Nanobody substitutions against a Fusobacterium heat-inducible protein

The target is a heat-inducible protein from Fusobacterium, or possibly one domain of it: MKKIILSITILISLIGCTNLEKKEESLPQTINSVVELINVEYNLVNIFPDQGLTLGFDENGRIFGYSGLNRFFGRAEIINGSIKIVSLSSTRMGGSREDLIREDQYLTLLKSMTKIQKENENLVLSNEKEEQLIFSVK

The starting nanobody, numbered sequentially along its chain: EVQLVESGGGVVQPGGSLRLSCVASRIIFRSHVMAWYRQTPGNQRDWLATILPSGRTYYADSVKGRFTVSRDNAKNTVYLQMNSLRPEDTALYYCRDQRNDYWGQGTLVTVSS

This is the structural model for those sequences.
């Protein structure tokens, strides 16, 4: 449904009031530090959304998640909307050729990301080549 | 506001081909992540393919090798070329702007003899 257009903008009149609805607009919000991201494991939604791929952060700048066959872990630096993944390691579970290729595709994209922001409830990572990973909390 | 309009659906025999189109209006299309989904009655929408602004593409296992997504940024259009169609491909096909979560109205594809 196209409710998002209607509910976000027009619903300034959202049932008579423009309270938090403006915060759900498509305007990006800068993420200044990892603290804004902790206690949530984000689910990848724009590619392979049915494979349970994730990304999470802890308060010490560590990252972690599921890449389709393996758990990965590493470190990232987040400063004023920029992200740099400094290291990334994973377990070494085997699988089908297709699963291994998919895992490599995800981790390769993730390591290449240079920007991080929130748009509504989504976490958006991007790079200079206009590649994007879009995650949701759900 | 964004509008996405799918077209190109129809009736085709098993083994046949169709090309779907999705024209976007009122967006800067080249910077958006576009995707195709399909839905059968009573079920949730299934992801099929994503194309990034870079042109890089990703496919669900069920359609990999049979479907090809592409984009023409000058025409604000994303395409889904569907080959080797099977009866189980019968569905309502949607395009989606994944960055802003906009959906089209869908175009029906029926694969039957």
């Amino acid at each position: 449904m196209k409710k998002i257009i209607l509910s976000i903008t027009i619903l300034i009149s959202l049932i008579g009031c423009t309270n938090l609805e403006k915060k759900e607009e498509s305007l990006p919000q800068t993420i200044n530090s990892v603290v804004e991201l902790i206690n949530v494991e984000y689910n990848l939604v724009n590619i392979f959304p049915d494979q349970g791929l994730t990304l999470g952060f802890d308060e010490n700048g560590r990252i972690f998640g599921y890449s389709g066959l393996n758990r990965f872990f590493g470190r990232a630096e987040i400063i004023n909307g920029s992200i740099k993944i400094v290291s990334l390691s994973s377990t070494r579970m085997g699988g089908s050729r297709e699963d291994l290729i998919r895992e490599d595709q995800y981790l390769t994209l993730l390591k290449s990301m240079t920007k991080i922001q929130k748009e509504n409830e989504n976490l958006v990572l991007s790079n200079e080549k206009e590649e994007q990973l879009i995650f949701s909390v759900k | 506001e964004v509008q996405l309009v799918e077209s190109g659906g129809g009736v085709v025999q098993p083994g046949g081909s169709l090309r779907l189109s999705c024209v976007a209006s009122r967006i800067i299309f080249r910077s958006h992540v576009m995707a195709w989904y399909r839905q059968t009655p009573g079920n949730q929408r299934d992801w099929l393919a994503t194309i990034l602004p870079s042109g890089r593409t990703y496919y669900a296992d069920s359609v990999k090798g049979r479907f090809t997504v592409s984009r023409d940024n000058a025409k604000n259009t994303v395409y889904l070329q569907m080959n080797s169609l099977r009866p189980e491909d019968t569905a309502l096909y949607y395009c989606r702007d994944q960055r802003n979560d906009y959906w089209g109205q869908g175009t029906l594809v029926t694969v039957s003899s």

All structures and binding effects here are computed, and confirming them would take experiments.

1. What happens when the nanobody has tyrosine in place of Arg30 and methionine in place of Ser31? This CDR1 mutant is predicted to be very damaging. Arg30 only grazes the target's Glu130, and tyrosine finds no lasting partner. Met31 keeps the backbone hydrogen bond to target Gln132. Such small changes in contact do not explain so large a loss.

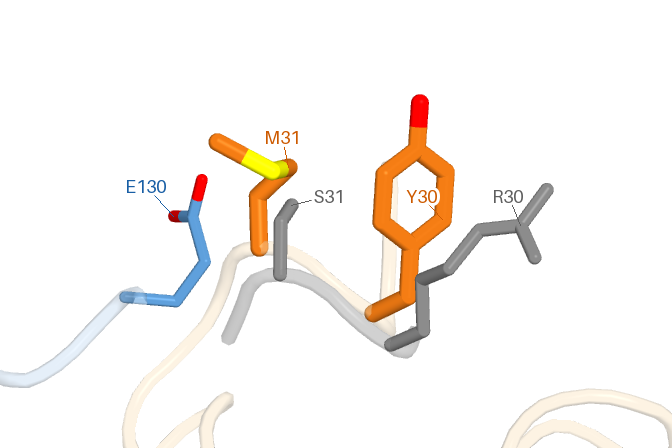
Tyr30 and Met31 with target Glu130, showing old side chains in gray, new ones in orange and the target in blue. In every panel, a dashed line is a polar contact in that particular model; the text counts only contacts that most of the models share.

2. What about leucine in place of Tyr58, with glutamine in place of Tyr102? Predicted binding is much weaker, with no reliable pose. In the baseline, Tyr58 of CDR2 rests against the target's Ile47, Phe48, Gln105 and Leu109, while Tyr102 makes no stable contact. Leucine may cover that largely hydrophobic patch less well than a broad ring does, though either substitution could be responsible.

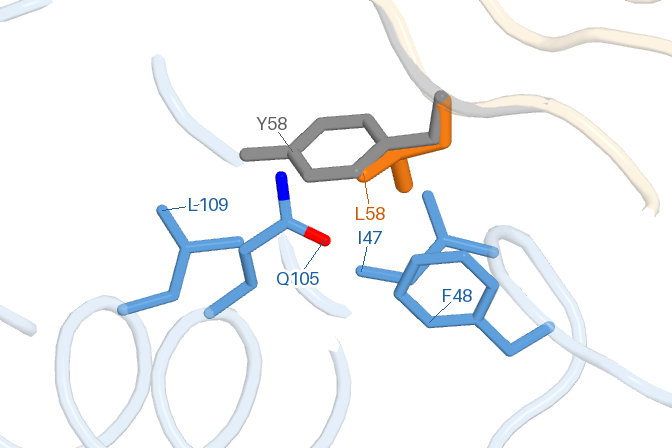
Leu58 laid onto the baseline pose, with target Ile47, Phe48, Gln105 and Leu109.

3. How does a mutant fare with arginine in place of Ser54, histidine in place of Tyr58, tyrosine in place of Arg99 and asparagine in place of Asp101? The set is expected to reduce affinity sharply, and the nanobody's position becomes uncertain. Arg99 in CDR3 ordinarily forms a salt bridge with target Glu119, which neutral tyrosine cannot do. Histidine also offers the hydrophobic patch a smaller, more polar ring.

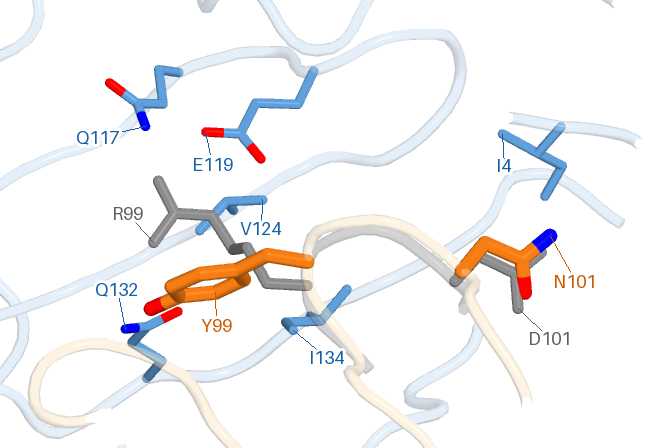
Tyr99 and Asn101 laid onto the baseline pose, with target Glu119, Val124, Gln132 and Ile134.

4. What follows from aspartate in place of both Arg30 and Pro53, and glycine in place of both Arg56 and Asn100? Modelled binding is far weaker, and no dependable complex emerges. Pro53 lies against target Glu130, and Arg56 pairs with target Glu131. Aspartate beside these glutamates could be repelled, and the glycines may loosen their loops.

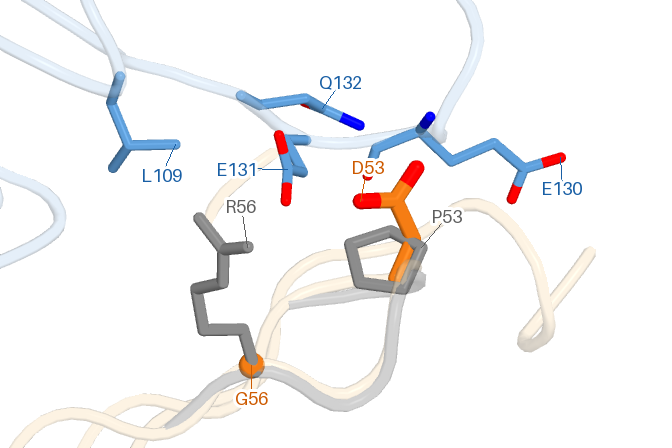
Asp53 and Gly56 laid onto the baseline pose, with target Glu130, Glu131 and Gln132.

5. And asparagine in place of Tyr58, with glycine in place of Arg99? The pair is predicted to be severely damaging, leaving the pose unresolved. It removes both the ring on the hydrophobic patch and the long side chain that reaches target Glu119, Val124, Gln132 and Ile134. Both losses plausibly matter.

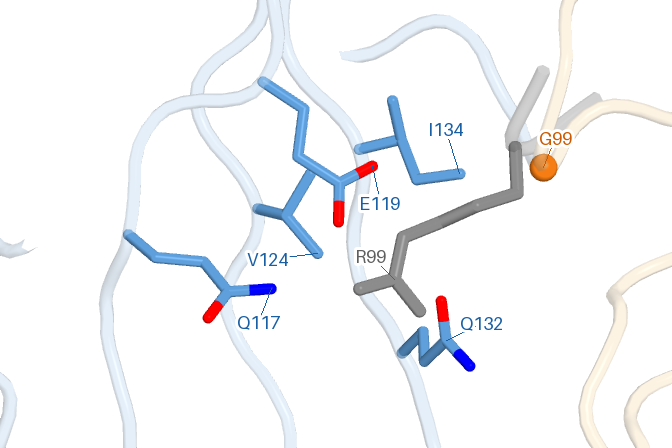
Gly99 laid onto the baseline pose, with target Glu119, Val124, Gln132 and Ile134.

6. What do valine in place of Ser54 and glycine in place of Gln98 do? They are expected to reduce affinity greatly, and no convincing pose is found. Ser54 only brushes the target loop from Lys129 to Glu131, while Gln98 leans on target Asn46. Glycine gives up that side chain, and valine may be a poor neighbor for a charged loop.

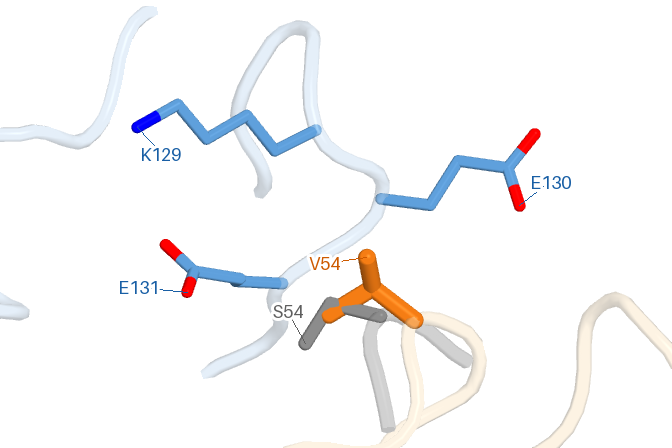
Valine in place of Ser54, with target Lys129, Glu130 and Glu131.

7. What do serine in place of Arg56 and tryptophan in place of Gln98 bring? Predicted binding is stronger, and this mutant becomes the baseline. Where glutamine meets only target Asn46, the large indole also reaches Val45 and Ile134. The nanobody's Ser54 settles against target Glu131 as well. The added packing may outweigh the loss of Arg56's salt bridge to Glu131 and Arg99's hydrogen bond to target Gln132.

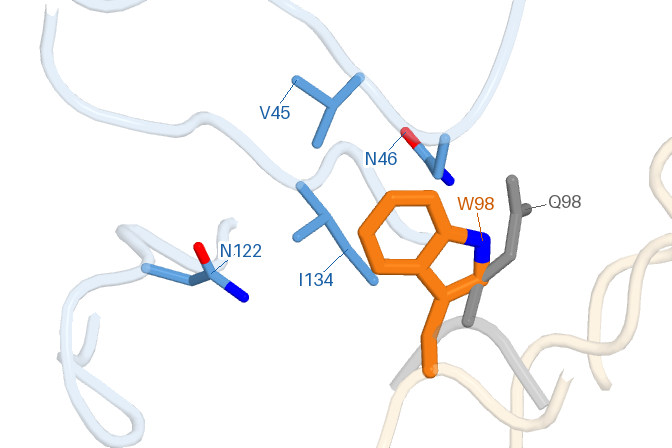
Tryptophan in place of Gln98, with target Val45, Asn46 and Ile134.

8. What if alanine stands in place of both Thr50 and Pro53, glycine in place of Leu52 and histidine in place of Tyr58? This is predicted to be highly damaging, with no settled pose. Thr50 hydrogen-bonds to the backbone of target Asn46, and alanine has no hydroxyl to offer. Leu52's contact with target Glu131 and Tyr58's hydrophobic packing probably suffer too.

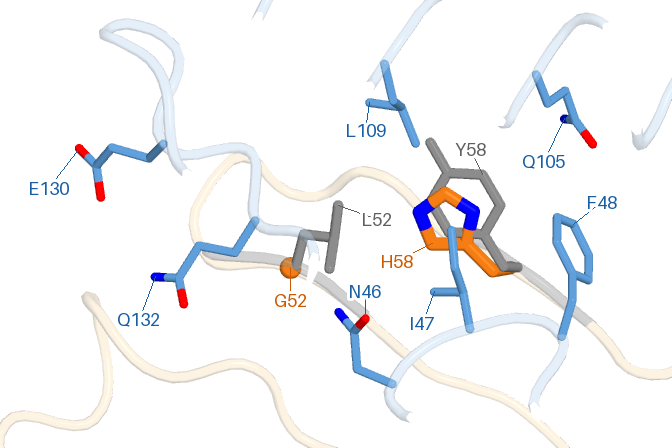
Gly52 and His58 laid onto the baseline pose, with target Asn46, Ile47, Phe48 and Leu109.

9. Where do we land with phenylalanine in place of Val33, asparagine in place of Ser54, threonine in place of Ser56 and tyrosine in place of Trp98? Computed binding is much weaker. Tyr98 keeps only target Val45, while Phe33 holds target Ile134 and trades Gln132 for Asn46. Asn54 bonds to the backbone of target Lys129, losing serine's backbone bond with Glu130, and Thr56 still just skims target Glu131. The two new rings may compete for the same space.

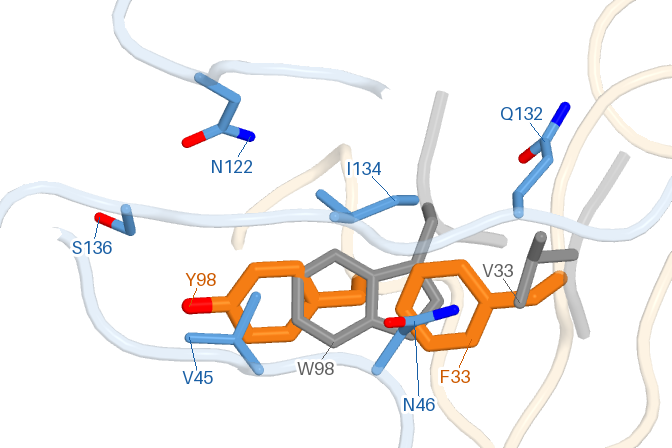
Phe33 and Tyr98, with target Val45, Asn46, Gln132 and Ile134.

10. How about asparagine in place of Thr50, aspartate in place of Ser56, arginine in place of Trp98 and valine in place of Arg99? Expected affinity falls steeply, and the nanobody cannot be placed reliably. Valine cannot keep the salt bridge to target Glu119, and aspartate would bring a like charge toward target Glu131. The contacts of Thr50 and Trp98 around target Asn46 are probably disturbed as well.

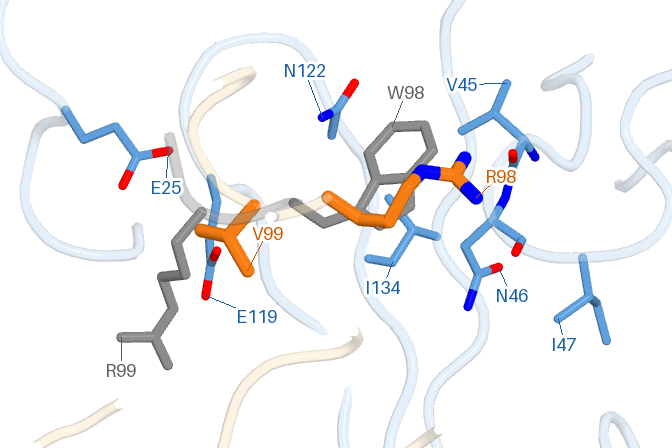
Arg98 and Val99 laid onto the baseline pose, with target Val45, Asn46, Glu119 and Ile134.

11. What comes of valine in place of Pro53 and glutamate in place of Asn100? The pair is predicted to be advantageous and joins the baseline. Pro53 now hardly reaches target Glu130 and Gln132, whereas valine packs against both and makes a backbone hydrogen bond to Gln132, perhaps because it has the amide hydrogen that proline lacks. Ser56 gains a hydrogen bond to target Glu131 as Ser54 loses its packing there. Asn100 grazes target Glu25 and Glu100 has no steady partner, but the two substitutions' effects cannot be separated.

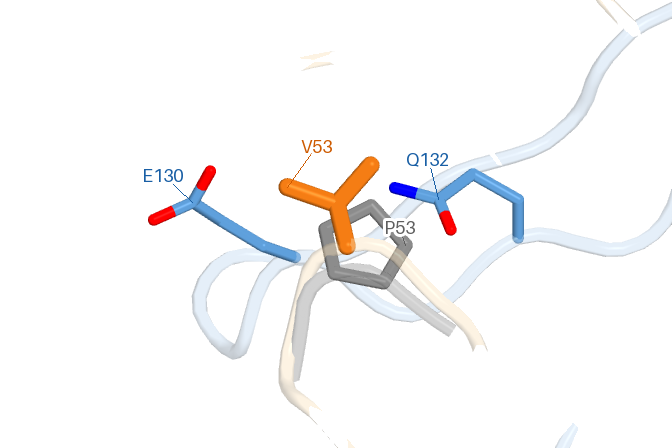
Valine in place of Pro53, with target Glu130 and Gln132.

12. What should we expect from leucine in place of Phe29, serine in place of His32, methionine in place of Leu52 and glutamine in place of Trp98? They are expected to enhance affinity, and all enter the baseline. Leu52 meets only target Glu131, while flexible methionine also reaches Ile47 and Gln132. The restored Gln98 gives up target Val45 and Ile134 but hydrogen-bonds to the backbone of Asn46, as the nanobody's framework Trp47 now does too. Positions 29 and 32 stay off the interface, so any effect of theirs is probably indirect. In this setting, tryptophan at 98 appears dispensable.

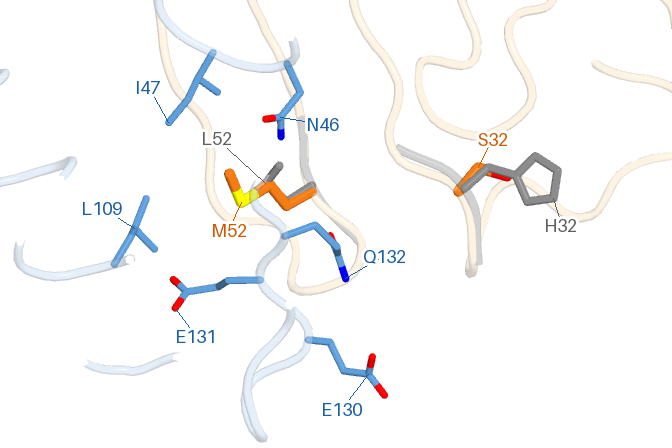
Met52 and Ser32, with target Asn46, Ile47, Glu131 and Gln132.

13. What is the effect of isoleucine in place of Thr50, lysine in place of Gln98 and aspartate in place of both Val53 and Arg99? Predicted binding is far weaker, with no trustworthy pose. The aspartates would face target Glu130 and Glu119, probably turning packing and a salt bridge into repulsion. Two side chains that bond to the backbone of target Asn46 are also replaced.

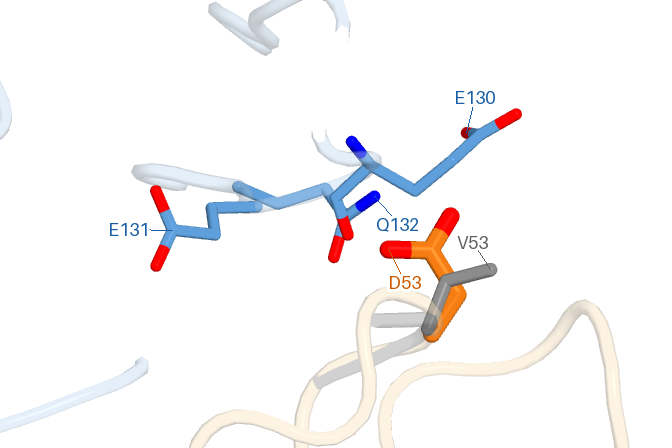
Asp53 laid onto the baseline pose, with target Glu130, Glu131 and Gln132.

14. How does binding respond to leucine in place of Val33, arginine in place of Ser54, tyrosine in place of Ser56 and phenylalanine in place of Tyr58? The mutant is predicted to be damaging. Phe58 keeps tyrosine's partners, and Leu33 adds target Asn46. However, the serines' hydrogen bonds to target Glu130 and Glu131 disappear, although Tyr56 lies against Glu131. Val53 loses its bond to target Gln132, and Met52 lets go of Glu131 and Gln132. Bulk at 54 and 56 may push CDR2 away.

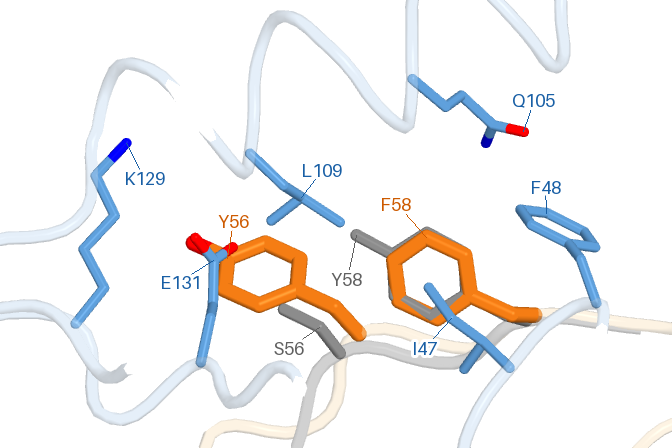
Phe58 and Tyr56, with target Ile47, Phe48, Leu109 and Glu131.

15. What happens with glycine in place of Val53, Ser56 and Tyr59, and tyrosine in place of Arg99? These substitutions are expected to reduce affinity greatly. None of the glycines holds the target, so Val53's packing and Ser56's hydrogen bond are gone. The nanobody adopts a different pose, with Tyr99 against target Arg62, Phe73 and Gly74 and bonded to the backbone of Ile63. These new contacts apparently fail to repay the old ones, including the salt bridge to target Glu119.

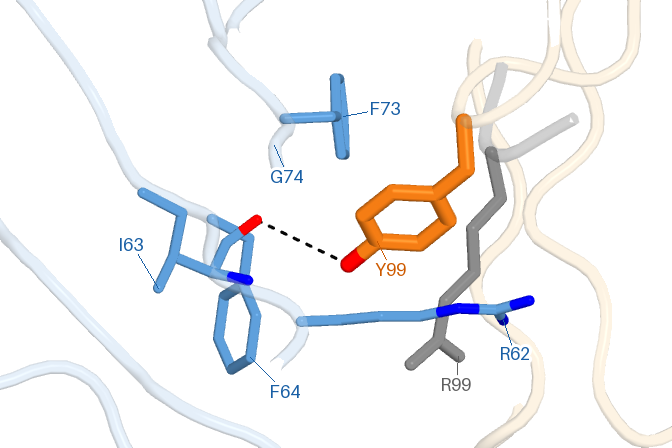
Tyr99 with target Arg62, Ile63, Phe73 and Gly74, with the baseline nanobody laid onto the new pose.

The best design is mutant 12, which carries Leu29, Ser32, Met52, Val53, Ser56 and Glu100 and is predicted to bind much more strongly than the starting nanobody: EVQLVESGGGVVQPGGSLRLSCVASRIILRSSVMAWYRQTPGNQRDWLATIMVSGSTYYADSVKGRFTVSRDNAKNTVYLQMNSLRPEDTALYYCRDQREDYWGQGTLVTVSS

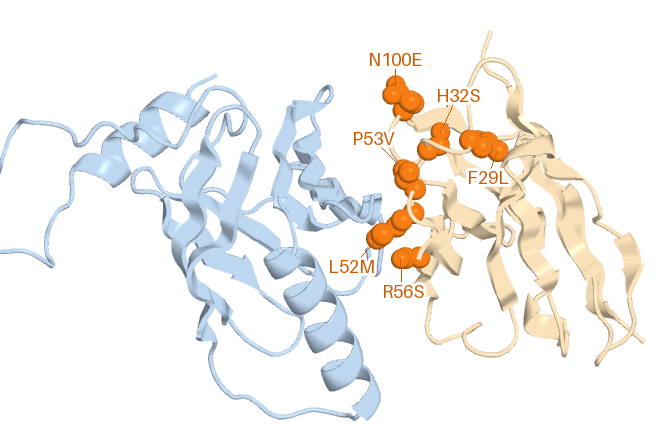
The final complex, with the target pale blue, the nanobody pale orange and side chains that differ from the start as orange spheres.

So what does this target want? The predictions favor a large aromatic ring at nanobody position 58, over target Ile47, Phe48 and Leu109, and arginine at 99, opposite target Glu119. They favor hydrogen-bond donors toward the backbone of target Asn46, supplied by Trp47, Thr50 and Gln98. Along the target's Glu130 to Gln132, they favor nonpolar Met52 and Val53 followed by small, polar Ser54 and Ser56. The nanobody's Val33 adds packing against target Gln132 and Ile134, and its Asp61 pairs with target Arg102.

The predictions disfavor mutants with aspartate facing the glutamates of that target loop, bulkier residues at 54, glycine at contact positions, or no arginine at 99. Because every mutant combines substitutions, each preference remains an inference.